# Tuning a nanobody against a Deinococcus thioredoxin family protein

Target sequence: MPVTRLEICTEHLSIEVREALLDAVWNALRISPGMVTADGNVELALAQCDPDIRPEDAPLVRVDGQEFRNVTPERLVTLMKRWSR

Starting nanobody: QVQLQESGGGLVQPGGSLRLSCAASGFTIRDAYMSWVRQAPGEGREWVSGIEANTDDTDYADSVKGRFTIARDNVKNTLYLLMDSLKSDDTAVYYCAKINRYRGGTGEPFHISWGQGTQVTVSS

The site on this thioredoxin family protein combines a helical stretch, including Glu16, Glu19, Asp23 and Trp26, with loop residues such as Arg30, Ser32 and Met35. The nanobody meets it with CDR1, CDR3 and part of its framework. Numbering runs sequentially along each chain, without an antibody scheme.

All structures and binding outcomes here are computed, with no measurements behind them. Each design is compared with its parent, the best design so far.

## T106S

The binder's Thr106, in CDR3, has no steady contact with the target.

Q: True or false: T106S boosts predicted affinity.

A: False; predicted affinity stays about level, and the parent is kept. Serine makes no lasting contact either.

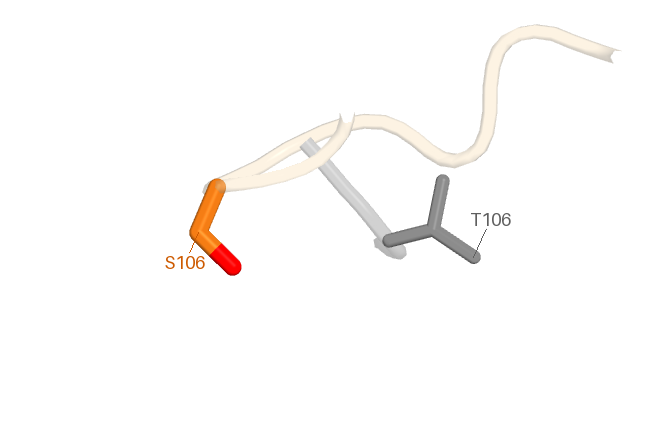
T106S, with the old binder overlaid on the new pose, the old side chain gray and the new one orange; target residues, blue in close-ups, are too distant to appear. Throughout, dashed lines are the polar contacts of just the one model drawn; the discussion ignores those that don't recur across predictions.

## S35E

The binder's Ser35, in CDR1, only grazes target Trp26.

Q: Is predicted binding diminished in the S35E variant?

A: Yes, it is predicted to fall. No reliable pose emerges, but glutamate may be too large or too charged for this spot.

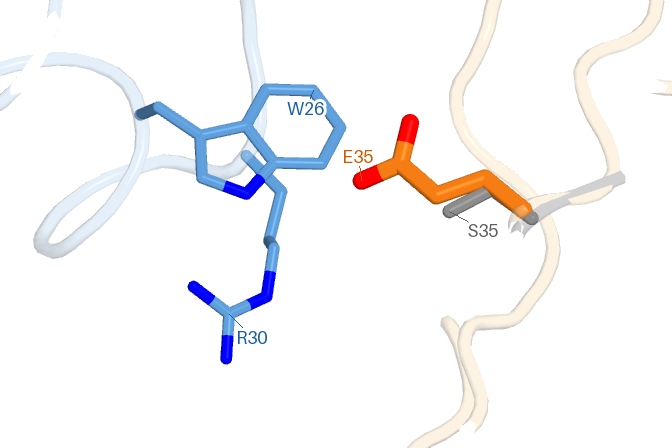
S35E overlaid on the parent's pose, with target Trp26 and Arg30.

## I112S

In the binder's CDR3, Ile112 rests against target Trp26.

Q: Does I112S do anything to modelled binding?

A: Yes, modelled binding weakens, and the pose becomes uncertain. Small, polar serine probably cannot replace isoleucine's hydrophobic cover over the ring.

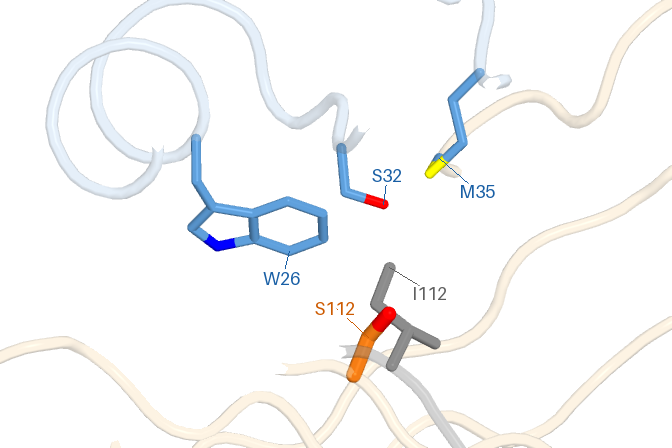
I112S with target Trp26, Ser32 and Met35.

## R101I

The binder's Arg101, in CDR3, forms a salt bridge with target Asp23.

Q: Is R101I a predicted gain-of-affinity substitution?

A: No, it reduces predicted affinity. The variant cannot be placed confidently, but isoleucine has no charge to offer the aspartate, a likely reason.

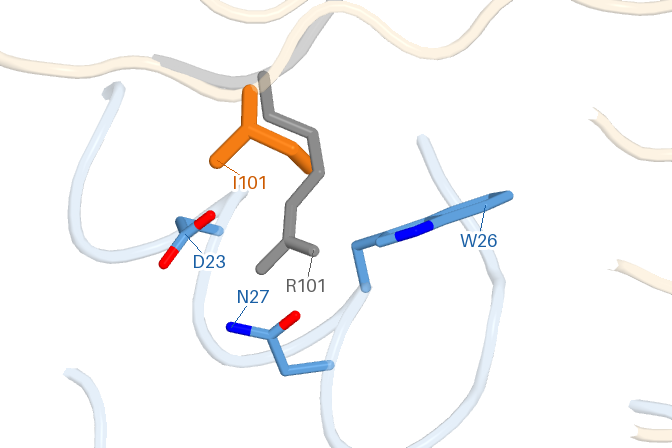
R101I with target Asp23, Trp26 and Asn27.

## D57S

Asp57 sits in the binder's CDR2 and makes no consistent target contact.

Q: Is the D57S variant predicted to bind more strongly than the parent?

A: Yes, it is predicted to be stronger and becomes the parent. Ser57 also lacks steady contact, and the binder's Trp114 stops packing against target Met35. The contacts do not explain the gain.

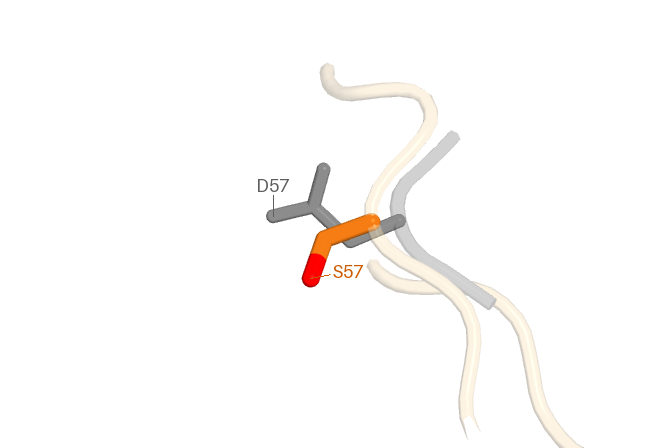
D57S, with no target residue near enough to draw.

## S35M

The new parent retains Ser35 in CDR1, brushing target Trp26.

Q: True or false: S35M raises computed affinity.

A: False; computed affinity drops sharply, with no dependable pose. Both charged glutamate and neutral methionine fare poorly here, suggesting that size is the problem.

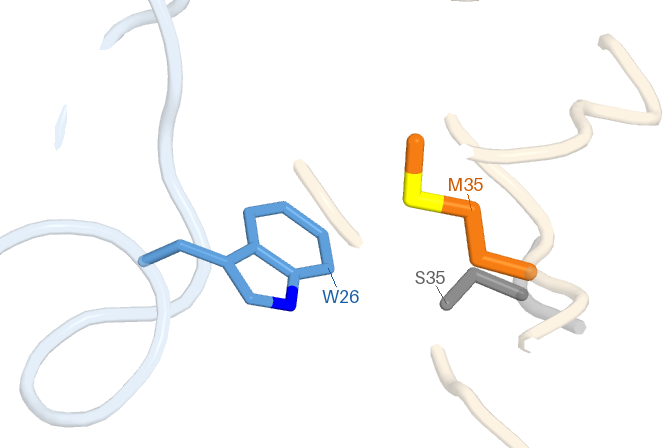
S35M with target Trp26.

## Y102R

The binder's Tyr102, in CDR3, hydrogen-bonds to target Glu16 and lies against both Glu16 and Glu19.

Q: Does Y102R diminish predicted binding?

A: Yes, predicted binding declines, and the pose is unresolved. Arginine looks a natural partner for two glutamates, but its charge apparently cannot make up for the flat ring and its hydroxyl.

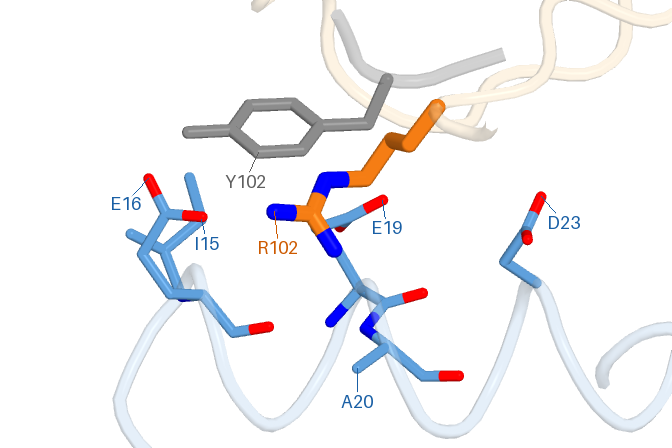
Y102R overlaid on the parent's pose, with target Ile15, Glu16, Glu19, Ala20 and Asp23.

## Y102P

Proline now replaces the same binder tyrosine, which contacts target Glu16 and Glu19.

Q: Does Y102P affect modelled binding at all?

A: Yes, it greatly weakens modelled binding, leaving no trustworthy pose. Proline lacks tyrosine's reach and hydroxyl, and may also distort the loop.

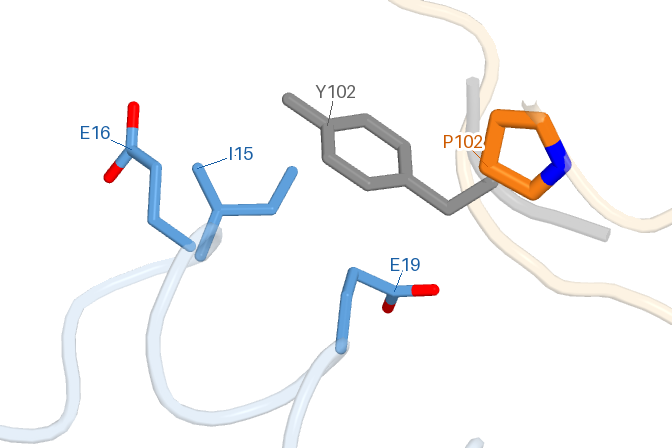
Y102P with target Ile15, Glu16 and Glu19.

## P109A

The binder's Pro109, in CDR3, only skims target Ile15, Arg18 and Glu19.

Q: Is P109A expected to gain affinity?

A: No, expected affinity falls, even though Ala109 settles against target Glu19. Proline's rigid backbone may matter more than this added contact.

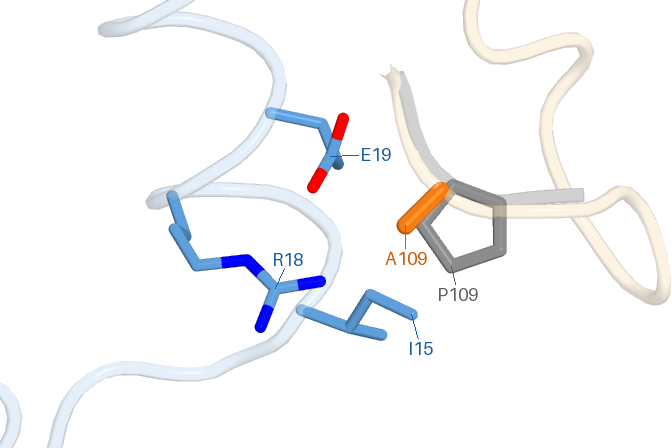
P109A with target Ile15, Arg18 and Glu19.

## G107P

Gly107, in the binder's CDR3, has no sustained contact with the target.

Q: Is G107P a stronger predicted binder than the parent?

A: No, it is predicted to be far weaker, and its placement is uncertain. Glycine permits backbone angles that proline forbids, and the loop may need them.

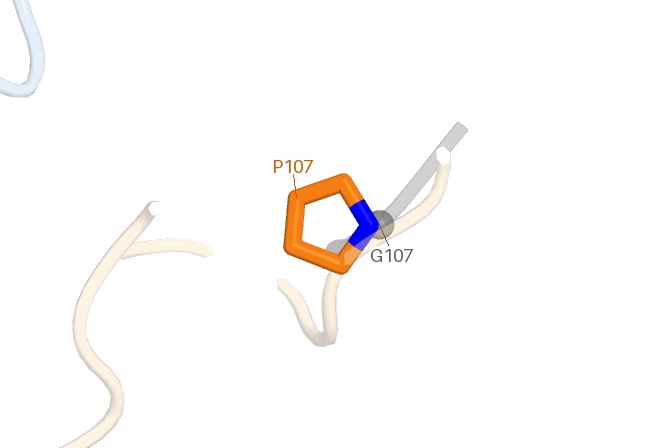
G107P, with no target residue within drawing range.

## N100S

The binder's Asn100, also in CDR3, does not steadily touch the target.

Q: True or false: N100S improves predicted affinity.

A: False; predicted affinity falls steeply, with no reliable pose. Target contacts offer no explanation, though asparagine might brace the loop internally.

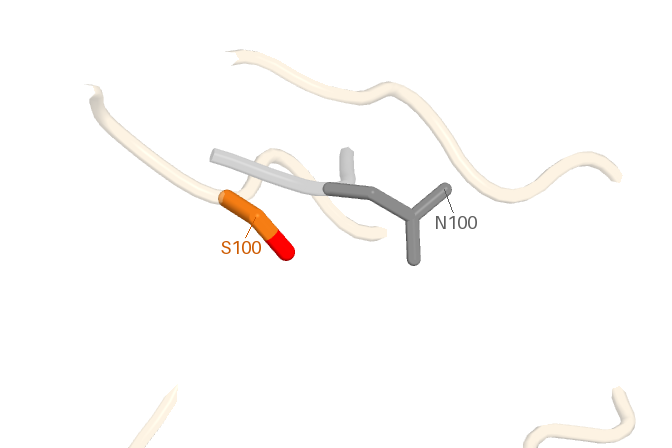
N100S, with no target residue close enough to show.

## F110R

The binder's Phe110, in CDR3, nestles against target Trp26 and Ser32 while its backbone hydrogen-bonds to Glu19.

Q: Is modelled binding diminished in the F110R variant?

A: Yes, modelled binding is greatly diminished. The pose is unclear, but a charged group probably suits this position poorly compared with a nonpolar ring.

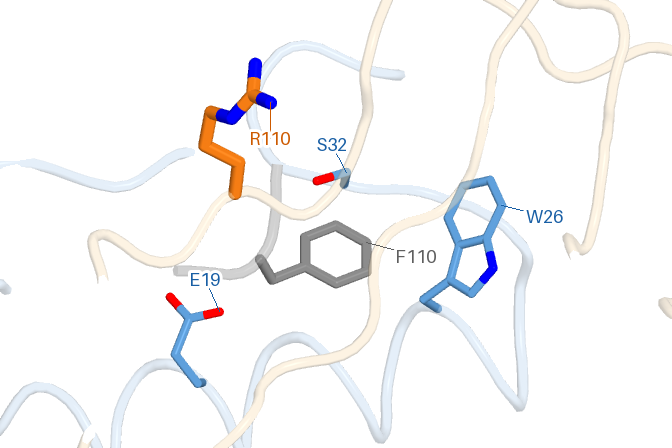
F110R with target Glu19, Trp26 and Ser32.

## F110K

Here lysine replaces the binder's Phe110, whose ring meets target Trp26 and Ser32.

Q: Does F110K do anything to predicted binding?

A: Yes, predicted binding weakens severely, again without a settled pose. As with arginine, the likely cost is trading aromatic packing for a partly buried charge.

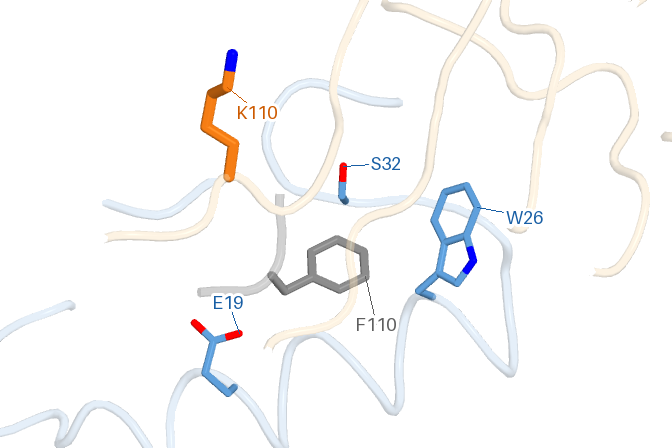
F110K overlaid on the parent's pose, with target Glu19, Trp26 and Ser32.

## R101Q

In this parent, the binder's Arg101 pairs with target Asp23, hydrogen-bonds to Asn27 and lies near the like-charged Arg30.

Q: Is R101Q a computed gain-of-affinity substitution?

A: No, computed affinity decreases, and the pose is uncertain. Glutamine can hydrogen-bond but, like isoleucine, is neutral. The salt bridge seems to outweigh any repulsion from target Arg30.

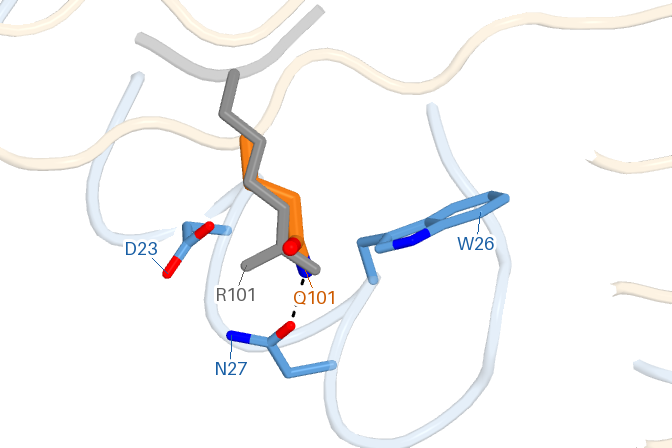
R101Q with target Asp23, Trp26 and Asn27.

## Y33E

The binder's Tyr33, in CDR1, leans on target Trp26 and hydrogen-bonds to Arg30.

Q: Is the Y33E variant a stronger predicted binder than the parent?

A: Yes, it is predicted to be far stronger, and Y33E joins D57S in the new parent. Glu33 hydrogen-bonds to target Trp26, and the binder's Ile112 regains packing on that ring, which had lapsed. A carboxylate is a good acceptor for the indole NH, which may explain the gain.

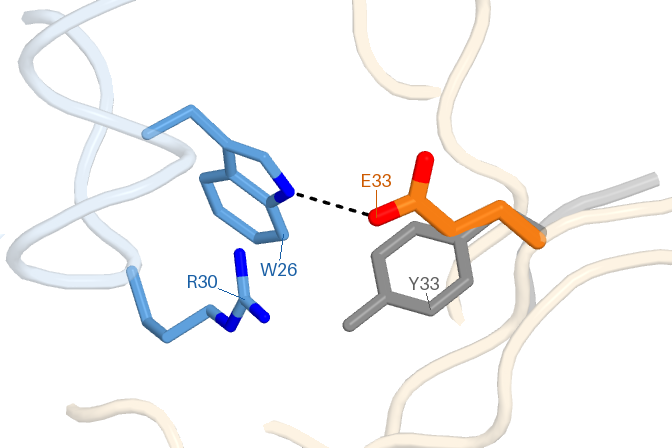
Y33E with target Trp26 and Arg30.

## I112K

In the updated parent, Ile112 of CDR3 sits against target Trp26.

Q: True or false: I112K boosts modelled affinity.

A: False; modelled affinity plunges. Yet Lys112 still touches target Trp26 and hydrogen-bonds to Ser32, while the binder's Tyr102 picks up target Ile15. Together with I112S, this suggests that hydrophobicity here counts for more than extra contacts.

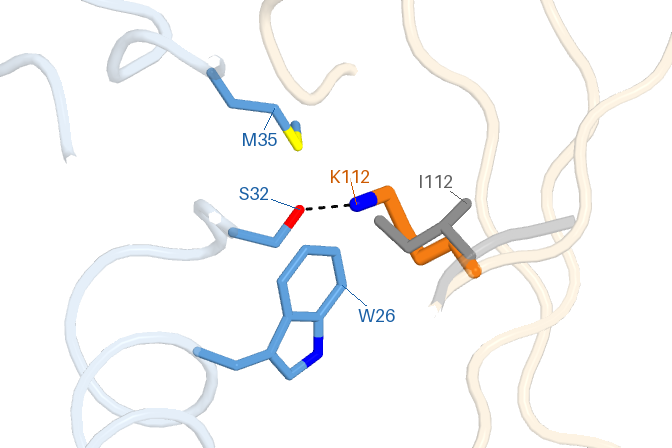
I112K with target Trp26, Ser32 and Met35.

## F110L

The binder's Phe110 now packs against target Trp26 and keeps its backbone hydrogen bond to Glu19.

Q: Is predicted binding diminished by F110L?

A: Yes, it is predicted to decline. Leu110 keeps the backbone bond but loses target Trp26. Elsewhere, the binder's Ile112 meets target Ser32, and its Tyr102 loses the hydrogen bond to target Glu16. Hydrophobicity alone seems insufficient without the ring's size and shape.

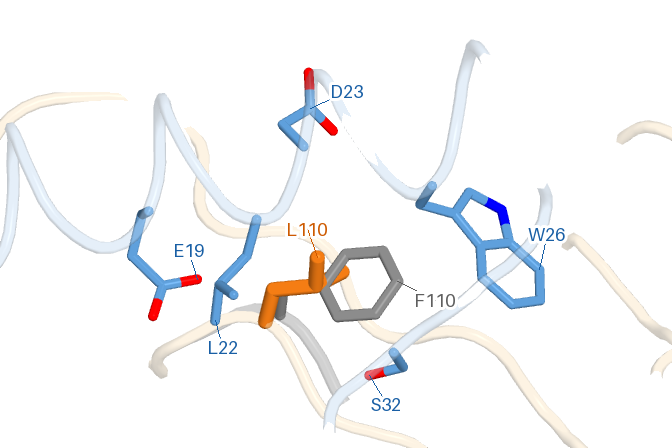
F110L with target Glu19, Leu22, Asp23, Trp26 and Ser32.

## P109H

The binder's Pro109 lightly brushes target Arg18 and Glu19 in this parent.

Q: Does P109H change computed binding at all?

A: Yes, computed binding becomes much weaker. His109 presses against target Ile15 and Glu19, and the binder's Phe110 reaches target Leu22, but its Tyr102 loses hold of target Glu16 and Glu19. As with alanine, removing proline may unsettle the loop.

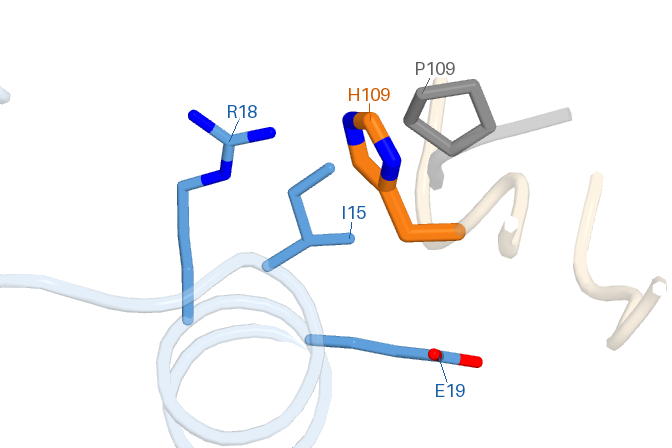
P109H with target Ile15, Arg18 and Glu19.

## The resulting nanobody

The best design is D57S/Y33E. It is predicted to bind far better than the start, with moderate confidence in its modelled interface.

Final sequence: QVQLQESGGGLVQPGGSLRLSCAASGFTIRDAEMSWVRQAPGEGREWVSGIEANTDSTDYADSVKGRFTIARDNVKNTLYLLMDSLKSDDTAVYYCAKINRYRGGTGEPFHISWGQGTQVTVSS

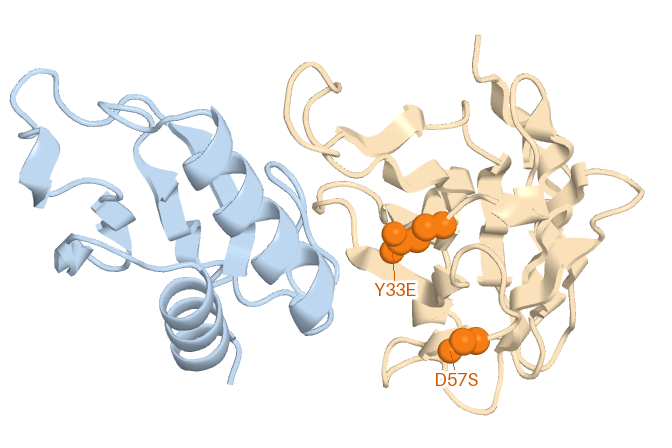
The final complex, with the target pale blue, the binder pale orange and the D57S/Y33E side chains as orange spheres.

## What this target wants

The predictions favor surrounding target Trp26 with the binder's hydrophobic Trp47, Ile99, Phe110 and Ile112, while Glu33 supplies a hydrogen bond. Along the target's acidic helix, they favor a positive Arg101 facing target Asp23 and an aromatic, hydrogen-bonding Tyr102 facing target Glu16 and Glu19.

The framework holds the target's loop: binder Val37 and Trp114 touch target Met35 in the final model, and binder Arg45 shares a backbone hydrogen bond with target Val36. No substitutions test the framework positions or Ile99.

Binder residues with little direct contact matter too. The predictions favor a small Ser35, serine over aspartate at 57, and keeping Asn100, Gly107 and Pro109, probably to preserve CDR3's shape. They argue against bulk at 35, neutralizing 101, removing the rings at 102 or 110, and polar or charged side chains at 112.